Side-chain substitutions in a nanobody against a bacterial nucleotidyltransferase

The starting design is a nanobody (VHH) that sits on a mostly helical patch of a bacterial nucleotidyltransferase, with CDR2 doing most of the packing. All structures and binding outcomes here are computed predictions, and none has been measured.

Target sequence: MRRDARAYLWDIQQAADAIMRFLDGFDPTTFAENELVYSAVERKFEIIGEALGQLAKVDPDLALRVPDMRDIIAFRNVLIHGYAGIEHRRVWDIAQSALPGLRTVVAELLGDLGR

Starting nanobody: QVQLVESGGGLVQTGGSLRLSCAASGRTFSIKRMGWFRQAPGKEREFVSSISLLFGTPFYANSVKGRFTISRDNAKNTVYLQMNSLKAEDTAVYYCAAWVRSVRDPDDVGTVDYWGQGTQVTVSS

Structure prediction before any mutation:
Amino acid sequence: MRRDARAYLWDIQQAADAIMRFLDGFDPTTFAENELVYSAVERKFEIIGEALGQLAKVDPDLALRVPDMRDIIAFRNVLIHGYAGIEHRRVWDIAQSALPGLRTVVAELLGDLGR
Amino acid sequence: QVQLVESGGGLVQTGGSLRLSCAASGRTFSIKRMGWFRQAPGKEREFVSSISLLFGTPFYANSVKGRFTISRDNAKNTVYLQMNSLKAEDTAVYYCAAWVRSVRDPDDVGTVDYWGQGTQVTVSS
């Protein structure tokens, strides 16, 4: 049980860190114009949402400590189904606005579990 | 300080459609989520729908899923509720809601920071 929670948090951390690397050197305009990069970033957000959804199933109290948890999980569904009017610029805005807080909390939770 | 003004309510026949609007003013930069609750006479105020301004992710009560669509125009600080296939049980006062903080349960009436005055929707056969 605790090992599963750590694995999901690790997956979230690795995906979030990858997004930060993928976005290096871009701005919202160049990001939205680069299909390879925004496809990679969107895939990482899908991984984050899936891992967080699994964390919520195995340890709901721990998952609720993640800021914007329900929106992050729901965002995965938007990306997979392709139905929303989600623009690639919105993906950029989510990365800039939500990712730092997510990374901080996930690092804290991983530290707590390693003790 | 956030002020919310609803419009678009009215009388409509079963199976009909209405579009509600809620315009936000004041400290609109602080708003993180907007949505709709409704209250029928003698009943508790219940969640209808909400949308995150950042993620654009909509949430719906089960009773309206597939019939109602929430959307937002960020430039106008306005949210819309498109209500299709209306039923008699949709009759209620509809209230716009705003959250200026992150919330765990966006469907919990107790977490709402600001309310509008409400707009009446009446569905008749």

Numbering runs sequentially along each chain, without an antibody scheme. In CDR2, L54 lies against target D93, I94 and S97, F55 against D68, D71, I72, F75 and I94, and F59 against R70, D71 and A74. Target D71 also takes a hydrogen bond from binder T57 and a salt bridge from R33 in CDR1. In CDR3, D105 and D107 pair with target R70. Each trial modifies the template, meaning the best design so far, and is compared with it.

Trial 1 makes the substitution F59K, and predicted affinity decreases sharply. The ring covers target R70, D71 and A74, whereas lysine finds no lasting partner, and binder D107 loses its salt bridge to R70. A flexible cation is probably a poor replacement for a flat surface beside an arginine.

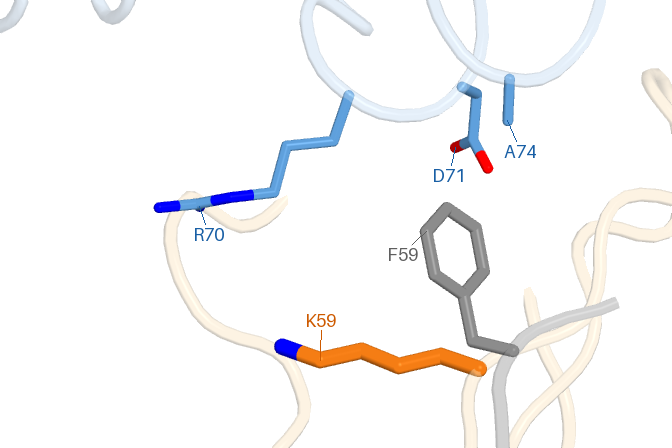
F59K beside target R70, D71 and A74, with the old side chain gray, the new one orange and target residues blue. The close-ups each come from a single predicted structure, whose polar contacts are dashed; a bond that most other predictions lack is treated as absent in the text.

In trial 2, F55Y is predicted to bind better. Tyrosine touches the same target residues as phenylalanine, so the contacts do not explain the gain. Its hydroxyl may suit a site where acidic D68 and D71 border nonpolar I72, F75 and I94. Y55 enters the template.

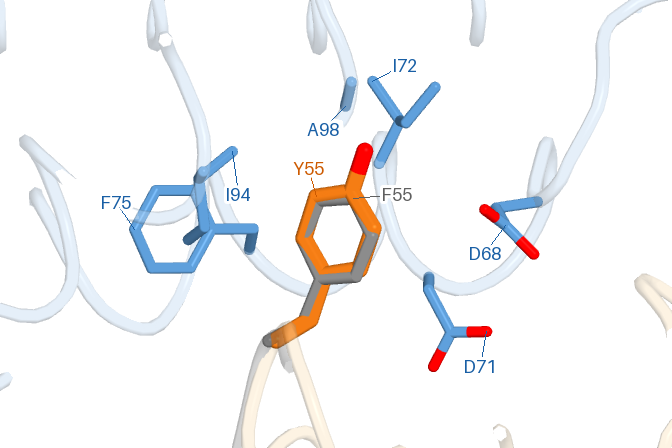
F55Y among target D68, D71, I72, F75 and I94.

Trial 3 combines R33E with L54V, and predicted affinity decreases greatly. In the template, R33 pairs with target D71 and L54 rests on the helix carrying I94, but the variant cannot be placed reliably. Repulsion between E33 and D71 is a plausible cause, though the shorter valine could also contribute.

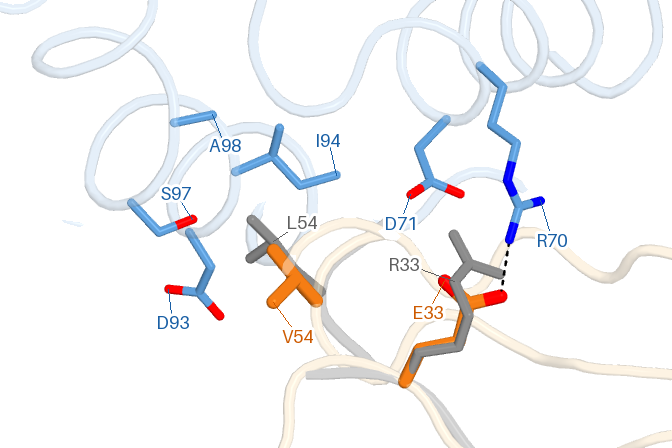
R33E and L54V with target D71, D93, I94 and S97.

Trial 4, with S52L, T57S and R104S, is predicted to bind far worse. No dependable binding arrangement emerges. Leucine might crowd target D71, which S52 only grazes, while the serines could give up the packing of T57 on target A74 and F75 and of R104 on target L64. These effects cannot be separated.

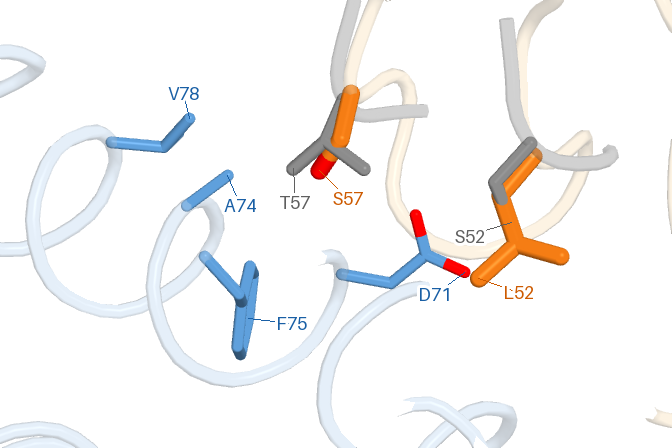
S52L and T57S near target D71, A74, F75 and V78.

Y55M, in trial 5, brings a large decrease in predicted affinity. Methionine still reaches target D71, I72 and I94 but loses D68 and F75, and neighbouring binder L54 comes away from target S97. The site seems to need the breadth of a ring, which both phenylalanine and tyrosine supply.

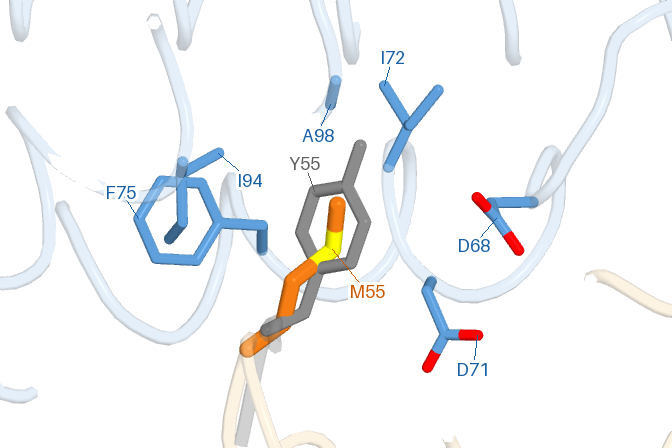
Y55M with target D68, D71, I72, F75 and I94.

Trial 6 pairs S52N with P106F, and predicted affinity increases. Asparagine packs against target D71 and hydrogen-bonds to it, where serine hardly reaches, and binder T57 now leans on D71 too. In CDR3, phenylalanine replaces proline against target R70, while binder D105 loses its salt bridge there. Either substitution could account for the gain, and both are carried forward.

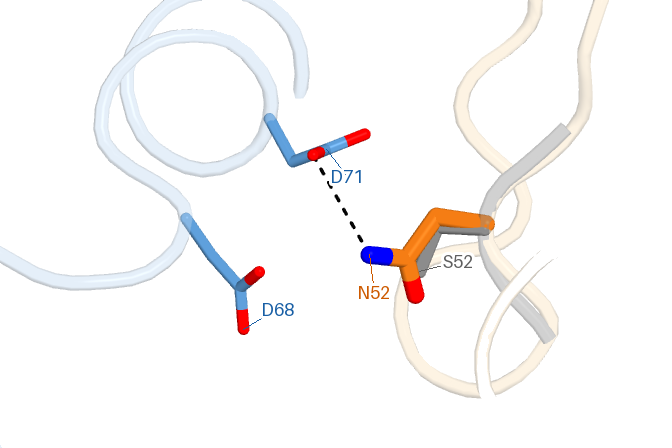
S52N next to target D68 and D71.

With N52K, R104Y and D107W, trial 7 is predicted to bind much worse. The template's N52 bonds to target D71, R104 contacts L64 and R70, and D107 brushes R70. The variant has no trustworthy placement to compare, so crowding by the bulky replacements is only a guess.

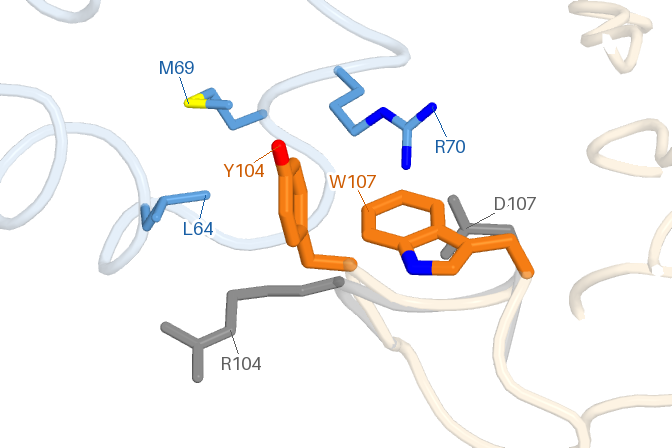
R104Y and D107W, overlaid on the template's pose, near target L64, M69 and R70.

Trial 8 tries F106E alone, and predicted affinity decreases. Glutamate forms a salt bridge with target R70 in place of the ring's packing. The inference is that an aromatic face serves this spot better than a charge pair, perhaps because charged groups must shed water to meet.

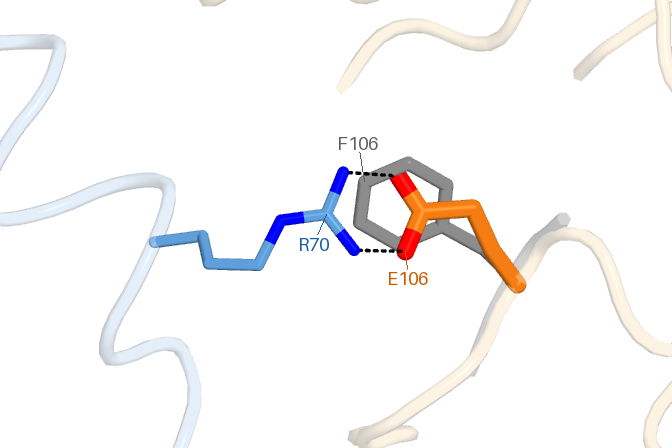
F106E beside target R70.

Trial 9 introduces R33S, G56R and F106R, and the variant is predicted to bind worse. S33 loses the salt bridge to target D71, although R106 forms one instead and binder D105 regains target R70. R56 brings a positive charge close to target R90, and binder F59 leaves target A74. The new charge pairs apparently fail to offset the repulsion and lost contacts.

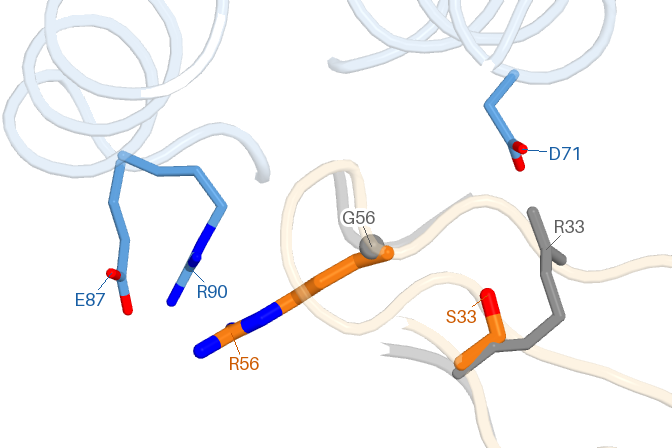
R33S and G56R with target D71, E87 and R90.

In trial 10, G56D leaves predicted affinity essentially unchanged. Glycine scarcely meets target R90, whereas aspartate lies against it and forms a salt bridge. Binder F59 again loses target A74, which may cancel the benefit. The template keeps G56.

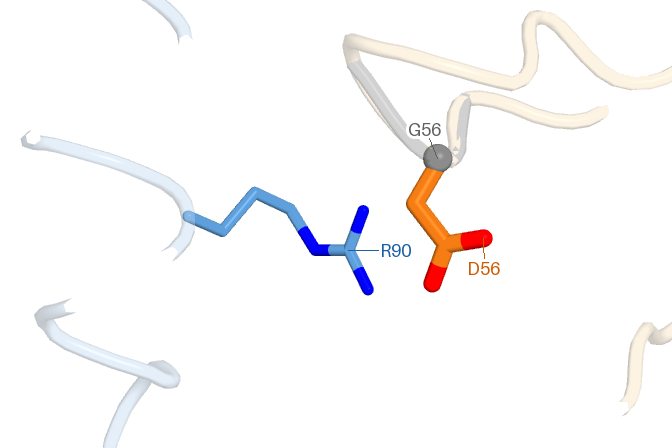
G56D beside target R90.

Trial 11 makes R33H and G56T, and predicted affinity decreases steeply. Histidine only skims target D68 and D71, so the salt bridge is gone, while threonine adds packing on target R90. Losing arginine's reach and charge is the likelier cause, though replacing a loop glycine may carry its own cost.

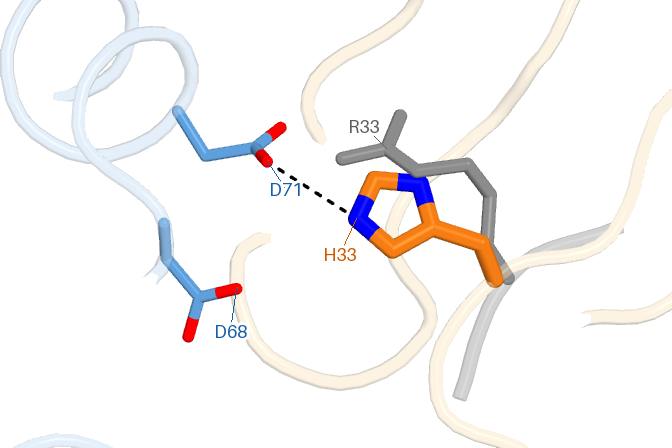
R33H near target D68 and D71.

L53V, P58T and R104P come together in trial 12, which is predicted to bind better. V53 gains a backbone hydrogen bond to target R90, while T58, like the proline before it, has no persistent contact. P104 retains the packing on target L64 and the backbone bond to R70, and binder D107 recovers its salt bridge with R70. A subtle change in loop shape may be responsible, but no single substitution can be credited. All three join the template.

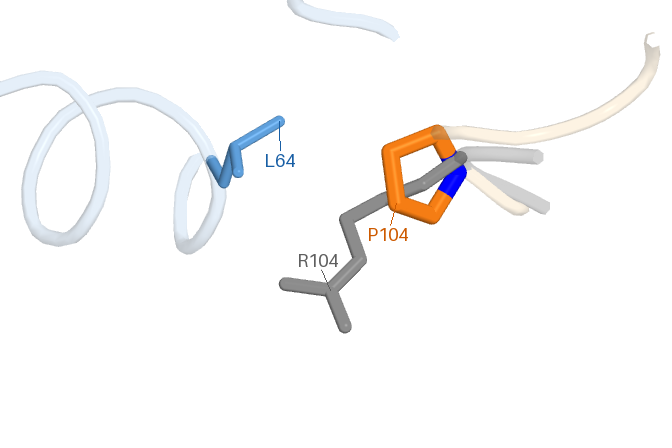
R104P against target L64.

Trial 13 applies R33Q, Y55F and T57Q, with a large decrease in predicted affinity. All three template residues touch target D71, and the variant settles into no reliable position. Phenylalanine is tolerated at 55 in the starting design, so suspicion falls more on the lost charge at 33 or the longer side chain at 57.

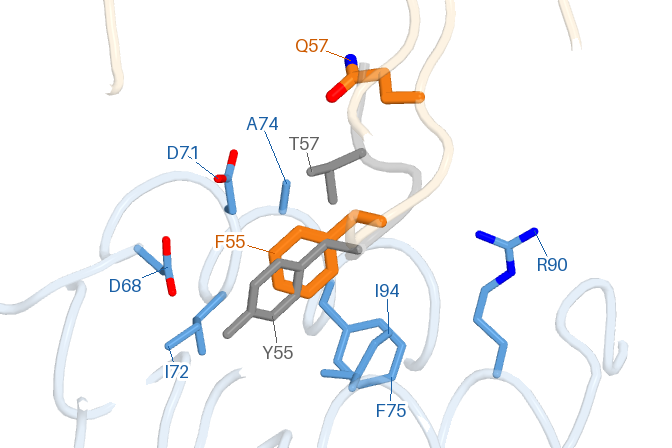
Y55F and T57Q among target D68, D71, A74, F75 and I94.

In trial 14, T57E is predicted to bind far worse. Glutamate keeps the packing on target D71, A74 and F75 and adds a salt bridge to R90, but gives up threonine's hydrogen bond to D71. Elsewhere, binder L54 loses its backbone bond to R90 and F59 loses A74. New contacts from binder L54, Y55 and S102 to target A98, R90 and P67, respectively, do not compensate. Swapping a hydrogen-bond donor for a negative charge beside D71 is probably the main cost.

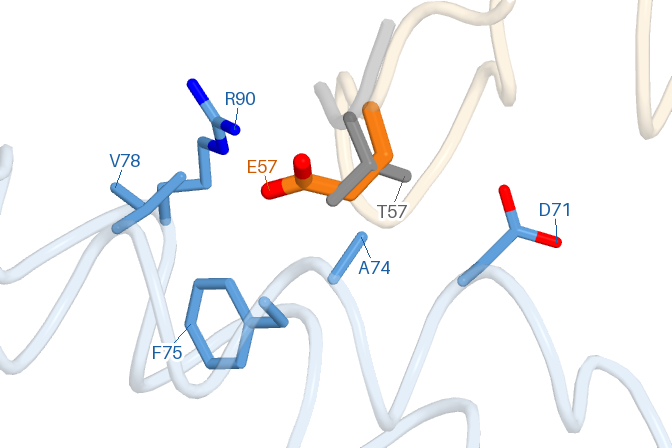
T57E with target D71, A74, F75 and R90.

Trial 15 combines R33Y, F59I and S102G, and predicted affinity decreases markedly. These remove the charge paired with target D71, the ring over R70, D71 and A74, and the serine that hydrogen-bonds to D68. The modelled complex is too uncertain to show which loss matters most.

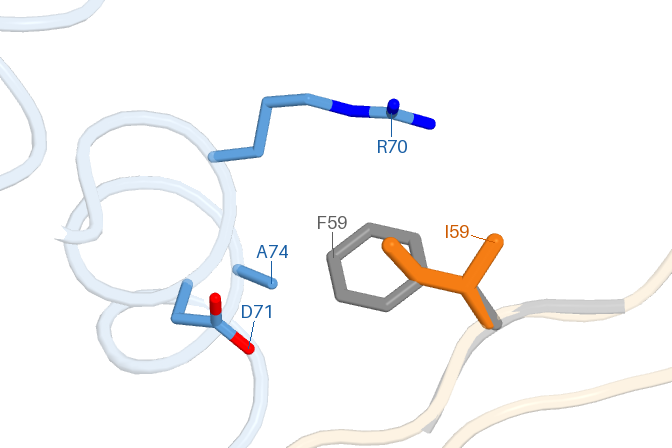
F59I, superimposed on the template's pose, beside target R70, D71 and A74.

Trial 16, with N52S and V109P, is predicted to bind about as well as the template, which is retained. Serine gives up the hydrogen bond to target D71, and binder T57 stops packing there. Position 109 holds no stable contact either way. This hints that N52 is dispensable and that P106F mattered more in trial 6, although V109P clouds the comparison.

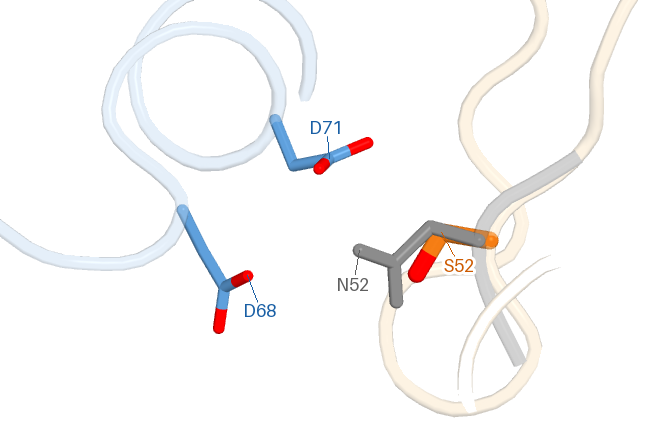
N52S near target D68 and D71.

The best design overall comes from trial 12. It carries S52N, L53V, F55Y, P58T, R104P and P106F, and is predicted to bind far better than the start, with a confidently modelled interface.

Final nanobody: QVQLVESGGGLVQTGGSLRLSCAASGRTFSIKRMGWFRQAPGKEREFVSSINVLYGTTFYANSVKGRFTISRDNAKNTVYLQMNSLKAEDTAVYYCAAWVRSVPDFDDVGTVDYWGQGTQVTVSS

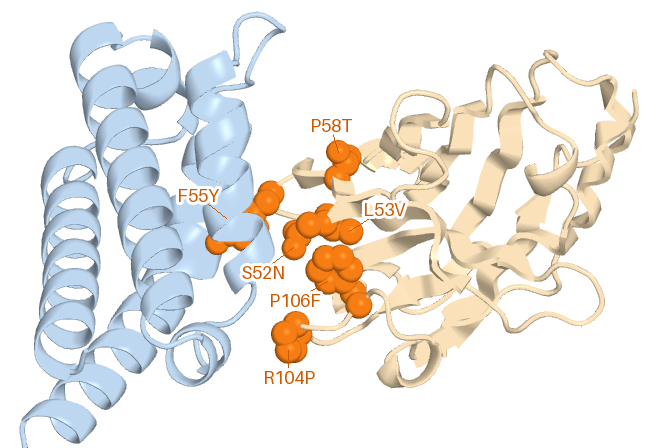
The final complex, with the target pale blue, the binder pale orange and side chains that differ from the start as orange spheres.

The predictions favor a binder organized around target D71 and R70. Single substitutions give the clearest guidance: an aromatic ring at binder position 55, preferably tyrosine, a small hydrogen-bond donor such as threonine at 57, and phenylalanines at 59 and 106 against R70. Arginine at 33 also looks important, since every variant lacking it fares worse, though always alongside other changes. Binder L54 supplies nonpolar packing around target I94 and D107 an acidic partner for R70, while positions 52, 56 and 104 allow some variation.

The predictions disfavor acidic side chains beside target D71, loss of the aromatic rings, and possibly a positive charge next to target R90. A new salt bridge is not enough to raise predicted affinity here, particularly when it displaces a packed ring or a hydrogen bond to D71.